The target was a bacterial dinitrogenase iron-molybdenum cofactor biosynthesis domain-containing protein.

Target sequence: MKIAITAHGEDRQATVDSRFGRADYFVLYDEEKDAWTALPNTQNLEAAHGAGIQAGQTLAKTGARVLITGHVGPKAFKVLQAEQIAMYSLGEMNGTAAEALAAFQSGKLTAIAVPNALDMKK

Starting nanobody, numbered sequentially along the chain: EVQLVESGGGLVQPGGSLTLSCAASGSTSSISAMAWYRQAPGKKRELVAGINSDGSTYYMDSVKGRFTISRDNAKNSVYLQMNSLRAEDTAVYYCAAFGVRPPPPIYWGQGTLVTVSS

In silico complex, binder last:
Amino acid sequence: MKIAITAHGEDRQATVDSRFGRADYFVLYDEEKDAWTALPNTQNLEAAHGAGIQAGQTLAKTGARVLITGHVGPKAFKVLQAEQIAMYSLGEMNGTAAEALAAFQSGKLTAIAVPNALDMKK
Amino acid sequence: EVQLVESGGGLVQPGGSLTLSCAASGSTSSISAMAWYRQAPGKKRELVAGINSDGSTYYMDSVKGRFTISRDNAKNSVYLQMNSLRAEDTAVYYCAAFGVRPPPPIYWGQGTLVTVSS
């Protein structure tokens, strides 16, 4: 199973990023290989619109089944759900991607079961 | 493991109000989030409103400003206050609860019928 974590850098020691669509990197952990890789999200950072949708499509191509991030908007959520990617919240965590993975593996992260990005029109 | 029981459905006139309730029992410490879905005849089940464990809420566009979701953690219950009801709100409403384990299991209630008709 591959687990994706939104982060400000490209390795397991990078600080987690609470943003999904505009995160700098996806740091990926492959449980079968016990291996870490990274995928830059730079093309989606420059998108005027739809950054979350594009990030979701990018993530789906990696075969990730779990996403650890802070906030997911409604459109990105729909893409991730359609790709059967389970979403988990960083909460107030400011640690590393490795710490976020450990928190997930120990059952300390809560699921994002409905979109949790602020409603843009509230 | 987790059982969900909905109540509060019924027949109401357009413009009327209903409050749906959903009580969870069983292994309730394993619930992270709760939501209301609905399914009209011949249509796919759709997410109406939800509340994550951190208190963040979601509403589908057609119900914003009319529906309010709330949760009472002490009672392991979620509520949907439905105001200004319209004919298109007619559906079976399902309570859903999401487990904490990956992938999170989804527990469903039996559904409660809401009919908005003159």
């Amino acid at each position: 199973m591959k687990i994706a974590i939104t982060a400000h850098g490209e390795d397991r020691q990078a600080t987690v990023d609470s943003r999904f669509g505009r995160a700098d990197y996806f740091v990926l952990y492959d449980e079968e290989k016990d291996a870490w890789t990274a995928l830059p999200n730079t093309q989606n950072l420059e998108a005027a619109h739809g950054a979350g949708i594009q990030a979701g499509q990018t993530l789906a191509k990696t075969g990730a089944r779990v996403l650890i991030t802070g906030h997911v908007g409604p459109k990105a959520f729909k893409v991730l759900q359609a790709e059967q990617i389970a979403m988990y919240s960083l909460g107030e965590m400011n640690g590393t991607a490795a710490e976020a993975l450990a928190a997930f593996q120990s059952g300390k992260l809560t699921a994002i079961a409905v979109p949790n990005a602020l409603d843009m029109k509230k | 493991e987790v059982q969900l029981v909905e109540s509060g459905g019924g027949l109401v006139q357009p413009g009327g109000s209903l409050t749906l309730s959903c009580a969870a029992s069983g292994s309730t410490s394993s619930i992270s989030a709760m939501a209301w879905y609905r399914q009209a005849p011949g249509k796919k089940r759709e997410l109406v409103a939800g509340i994550n464990s951190d208190g963040s809420t979601y509403y589908m566009d057609s119900v914003k400003g009319r529906f309010t979701i709330s949760r009472d953690n002490a009672k392991n219950s979620v509520y949907l206050q439905m105001n200004s009801l319209r004919a298109e709100d007619t559906a079976v409403y399902y309570c859903a609860a999401f487990g904490v384990r990956p992938p999170p299991p989804i527990y469903w209630g039996q559904g409660t019928l809401v009919t908005v008709s003159s």

Every structure and binding outcome described here was computed rather than measured.

The N52Y variant was built from the starting nanobody, the initial baseline, in which N52 of CDR2 hydrogen-bonded to the backbone of target A113 and V114. It was predicted to be by far the weaker binder and was set aside. No reliable bound arrangement emerged, probably because a bulky tyrosine could not reproduce the bonds made by a short amide.

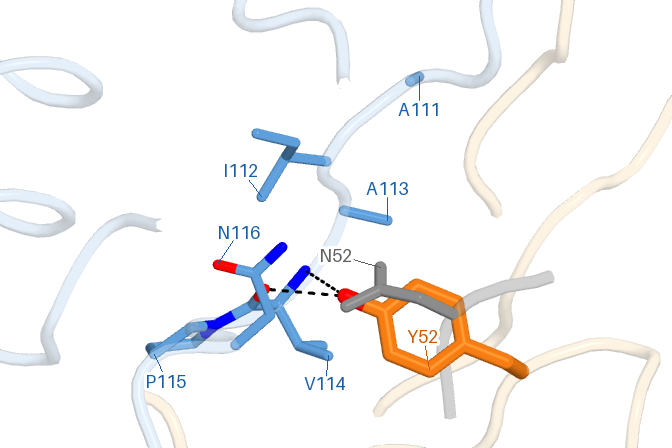
N52Y is shown with the old side chain in gray, the new one in orange and target A111 through N116 in blue. These views use one predicted model apiece and draw its polar contacts as dashes; the discussion ignores those that don't recur across predictions.

A33G removed a CDR1 methyl group at a position that only grazed target A113. With this edit in the binder, predicted affinity rose, and the variant became the baseline. G33 made the same marginal contact, so the contacts did not explain the gain.

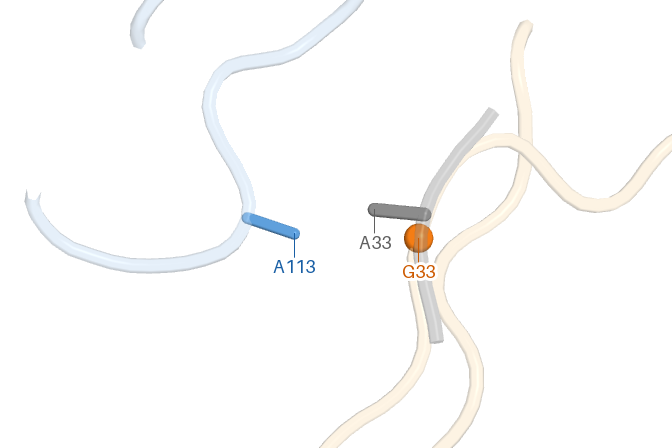
A33G is shown beside target A113.

G50F put an aromatic ring on a CDR2 glycine that lightly touched target V114. If this edit was made, binding was expected to be much poorer, so G50 stayed. The variant could not be placed with confidence, suggesting that the ring had no room.

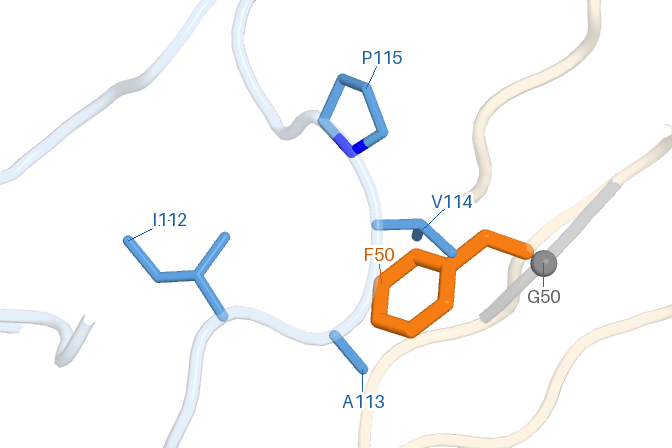
G50F is shown near target I112 through P115, with the variant superimposed on the earlier design's pose.

Y58K replaced a CDR2 tyrosine that rested against target P74, V114 and P115. Modelled binding moved sharply downward from the baseline, and the edit was dropped. No dependable pose was found. A flexible, charged lysine was probably a poor substitute for a broad ring on this nonpolar patch.

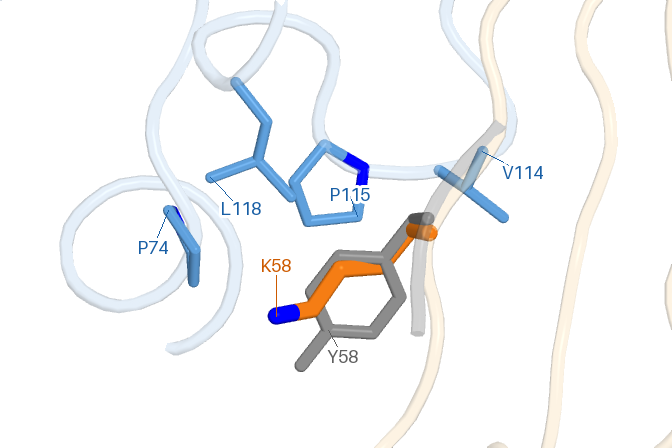
Y58K is shown with target P74, V114, P115 and L118.

The P102L variant changed a CDR3 proline that lay against target Y88 and F104. It was predicted to be neither stronger nor weaker, and the baseline stood. Leucine kept the contact with Y88 and exchanged F104 for target M1 and V66, apparently an even trade of hydrophobic surfaces.

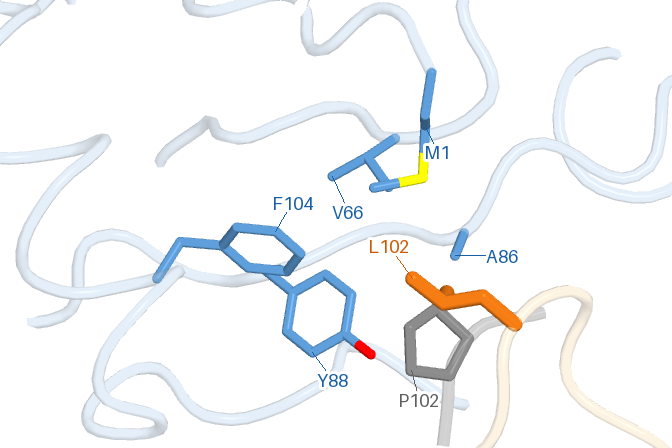
P102L is shown with target M1, V66, Y88 and F104, with the old binder superimposed on the new pose.

P102R replaced the same proline, which touched target Y88 and F104, with a charged residue. When arginine was put in, predicted affinity held, and proline was retained. R102 kept both contacts and hydrogen-bonded to the backbone of target F104. The cost of ordering a long side chain may have offset that bond.

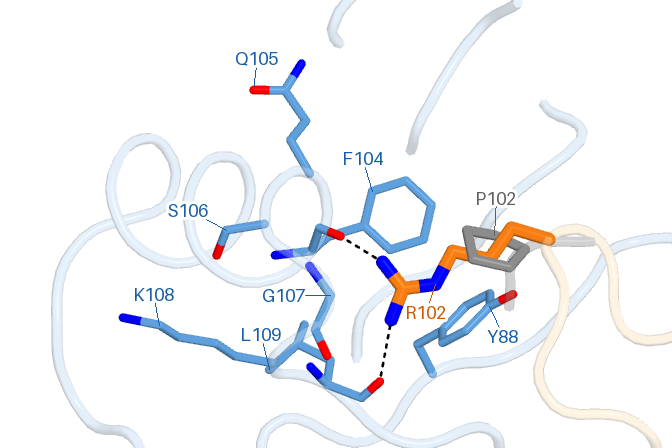
P102R is shown with target Y88 and F104 through L109.

G33D placed a carboxylate where the binder's glycine just brushed target A113. With this edit, binding was expected to be far poorer, and G33 remained. The complex had no well-defined arrangement. Since even alanine had fared worse than glycine, crowding was a plausible cause, perhaps compounded by burial of a charge.

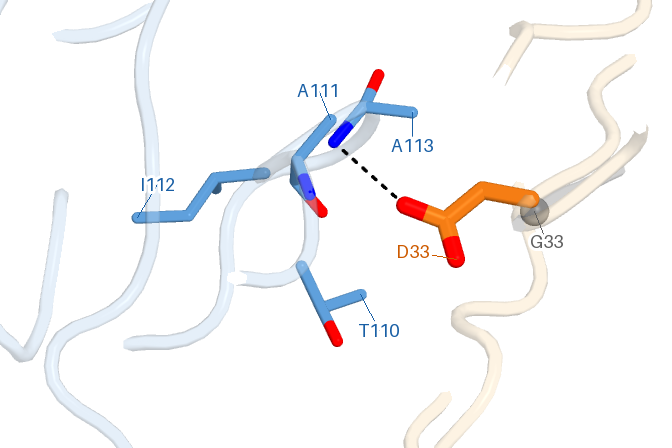
G33D is shown beside target T110 through A113.

S32K lengthened a CDR1 serine that made glancing contact with target A111. Relative to the baseline, computed binding moved downward, so serine was kept. Lysine found no lasting partner on the target and may have added bulk and charge with nothing in return.

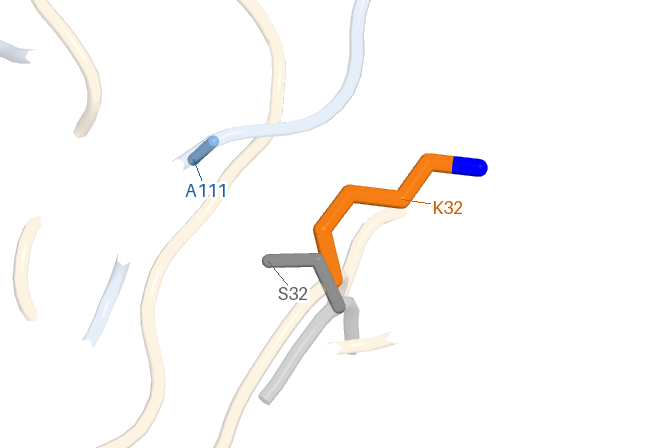
S32K is shown beside target A111.

The N52P variant removed the binder's amide that bonded to the main chain of target A113 and V114. It was predicted to be a much weaker binder and was discarded. As with tyrosine, no trustworthy pose resulted. Proline's side chain could not form hydrogen bonds, which again pointed to the amide's importance.

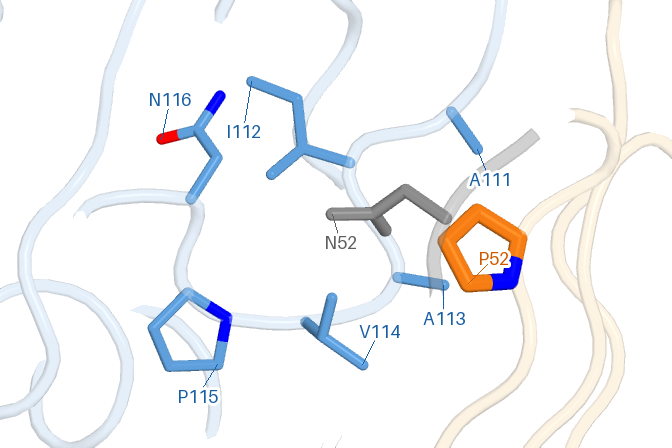
N52P is shown with target A111 through N116.

Y58M exchanged the binder's ring that covered target P74, V114 and P115 for a flexible nonpolar chain. When methionine was put in, predicted affinity fell steeply, and tyrosine stayed. M58 lay against only P115 of the three, suggesting that hydrophobic character was insufficient without coverage of the patch.

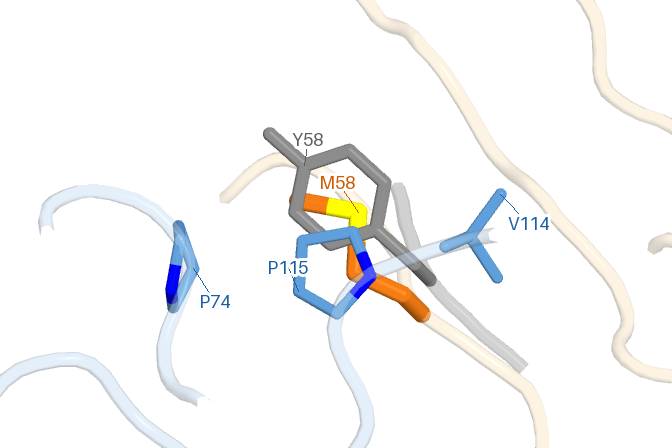
Y58M is shown with target P74, V114 and P115.

N52R substituted a long hydrogen-bond donor for the asparagine that engaged the backbone of target A113 and V114. If this edit was made, binding was expected to be much poorer, so the baseline was unchanged. No convincing complex was obtained. Being polar was apparently not enough, and the site seemed to require asparagine's short reach and geometry.

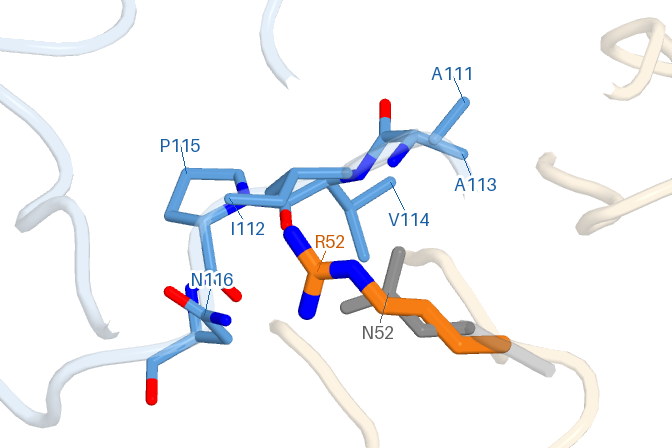
N52R is shown near target A111 through N116, with the variant superimposed on the earlier design's pose.

I51W enlarged a CDR2 residue that scarcely met target V114. Modelled binding moved neither up nor down, and the edit was not carried forward. W51 only skimmed target A113 and V114, while binder S32 gained contact with target T110 and a hydrogen bond to the backbone of target A111. Position 51 probably pointed largely away from the interface, leaving room for the ring.

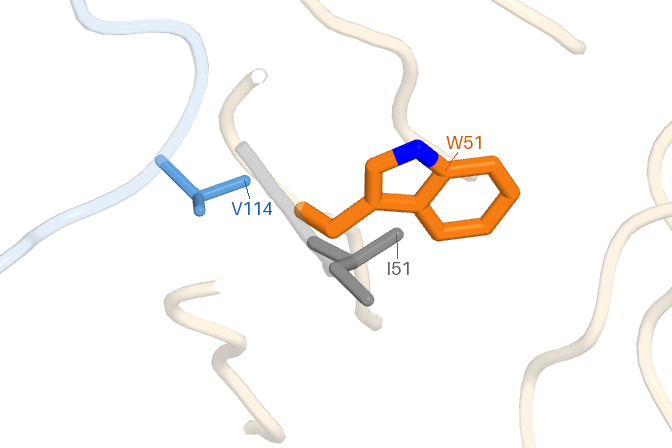
I51W is shown beside target V114.

The G33E variant introduced a longer acid at the glycine that grazed target A113. It was predicted to be far weaker than the baseline and was rejected. Its placement on the target was uncertain, so the extra reach over aspartate apparently offered no escape from a tight space.

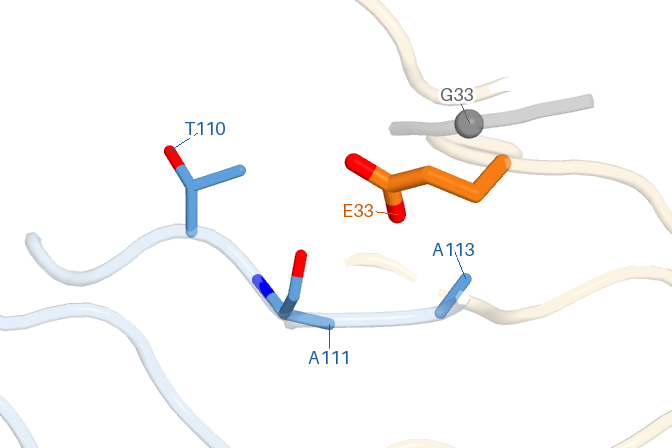
G33E is shown with target T110, A111 and A113.

G33H set an imidazole ring at that same glycine, on the fringe of target A113. With histidine in the binder, predicted affinity fell sharply, and glycine was kept. Again no reliable pose emerged. Because histidine is mostly neutral, size explained the results at this position better than negative charge did.

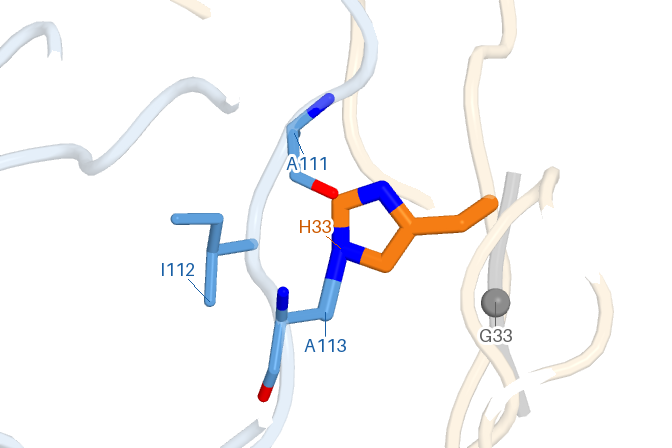
G33H is shown with target A111, I112 and A113.

F98P replaced a CDR3 phenylalanine that leaned on target A113. With this edit, binding was expected to be better, and the variant became the baseline, now A33G+F98P. P98 touched both A111 and A113 of the target. Binder S32 and S53 gained packing against target T110, and binder L47 against target P115, although binder P102 lost target F104. The compact, rigid proline may have shaped the loop and let its neighbors settle closer.

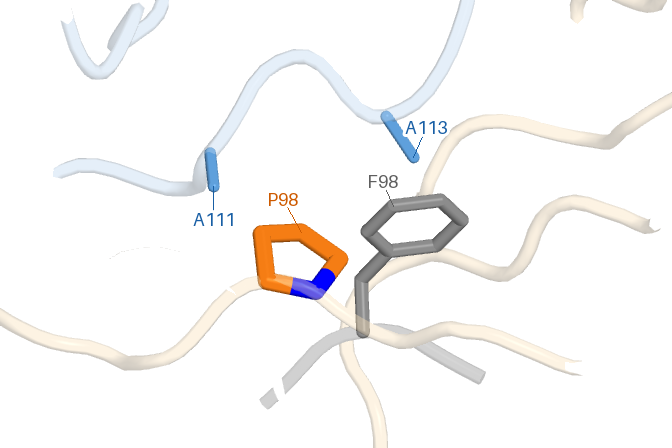
F98P is shown with target A111 and A113.

V100A shortened a CDR3 valine that made a backbone hydrogen bond with target Y88. Computed binding moved upward, and the edit joined the baseline. A100 only brushed target Y88 and F104, but binder R101 now made a backbone hydrogen bond with Y88, and binder P105 met target Q84. Removing the branched side chain probably let the loop lie more favorably along the target.

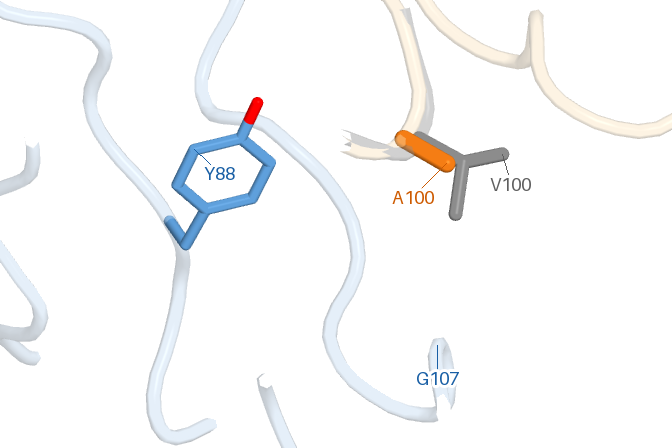
V100A is shown with target Y88 and G107.

The P98G variant was built from this baseline, removing the ring that sat against target A111 and A113. It was predicted to be much the weaker binder, so proline stayed. G98 had no persistent target contact. Binder L47 lost target F77, G99 lost its backbone bond with target Y88, and R101 lost its salt bridge to target E31. Binder A100 gained a backbone bond with target Y88, and P104 reached target A86. Together these shifts suggested that glycine had both removed packing and loosened the loop.

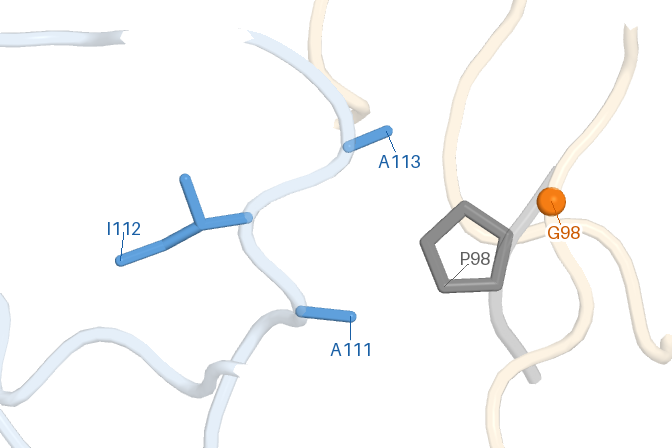
P98G is shown with target A111, I112 and A113.

Y58R replaced the binder's tyrosine spanning target P74, V114 and P115. When arginine was put in, predicted affinity fell, and the edit was not kept. R58 preserved all three contacts and hydrogen-bonded to the backbone of target A117. Binder P102 gained target M1, but binder L47 lost target F77 and P115. The flat guanidinium may have imitated a ring better than lysine or methionine had on the earlier baseline, while still disturbing nearby packing.

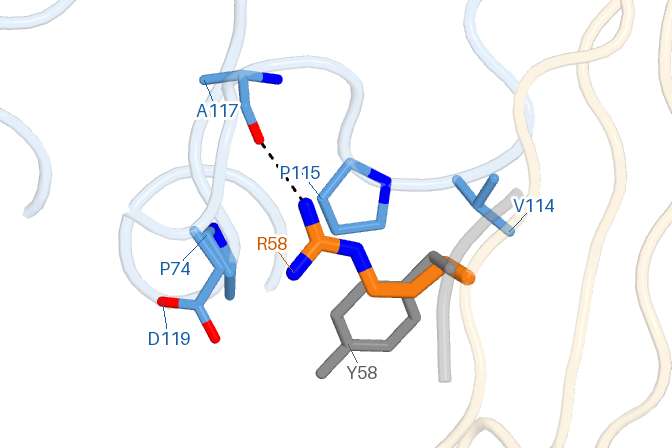
Y58R is shown with target P74, V114, P115, A117 and D119.

P102A trimmed the CDR3 proline, which in this baseline nestled against target V66, A86 and Y88. If this edit was made, binding was expected to be poorer, and proline remained. A102 merely grazed target M1, though binder Y37 gained contact with target Q81. Leucine and arginine had been tolerated earlier, so the likely cause was too little side chain to cover the surface.

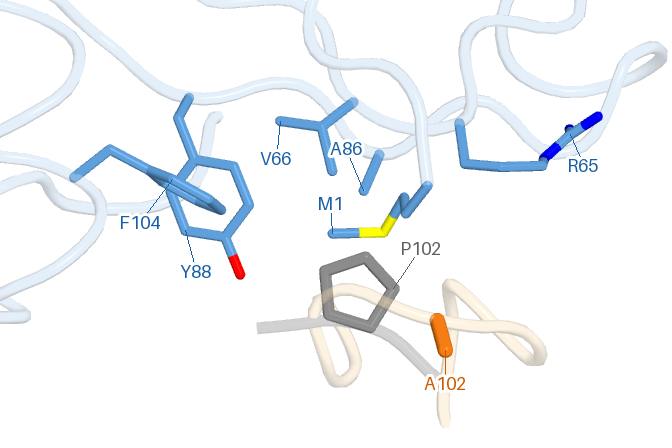
P102A is shown with target M1, V66, A86, Y88 and F104.

The best design overall was A33G+F98P+V100A. It had a confidently modelled interface and was predicted to bind far better than the starting nanobody.

Final sequence: EVQLVESGGGLVQPGGSLTLSCAASGSTSSISGMAWYRQAPGKKRELVAGINSDGSTYYMDSVKGRFTISRDNAKNSVYLQMNSLRAEDTAVYYCAAPGARPPPPIYWGQGTLVTVSS

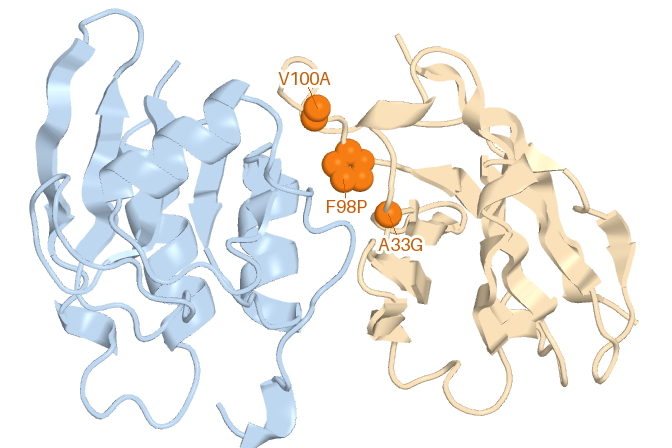
The final complex is shown with the target in pale blue, the binder in pale orange and the side chains changed by A33G+F98P+V100A as orange spheres.

The predictions favored a binder that fitted closely around the target loop from T110 to P115. In CDR2, this meant a short amide at N52 to bond with the backbone of target A113 and V114, and an aromatic ring at Y58 to cover target P74, V114 and P115. Glycine was preferred at binder positions 33 and 50, where space appeared scarce. The hydroxyl of binder S53 bonded to target T110, framework L47 lay against target F77, V114 and P115, and framework Y37 hydrogen-bonded to target Q81, although none of these three was varied.

In CDR3, the predictions favored a rigid proline at 98 against target A111 and A113, a small residue at 100, and enough side chain at 102 to reach the surface around target Y88. Binder G99 and R101 made backbone hydrogen bonds with that tyrosine, R101 also paired with target E31 and touched target F104, and P105 rested on target Q84. The changes to avoid were added bulk at binder positions 33 and 50, lysine at 32, replacement of N52 or Y58, glycine at 98 and alanine at 102. An extra hydrogen bond did not by itself ensure better predicted binding, and every edit that was carried forward made a side chain smaller.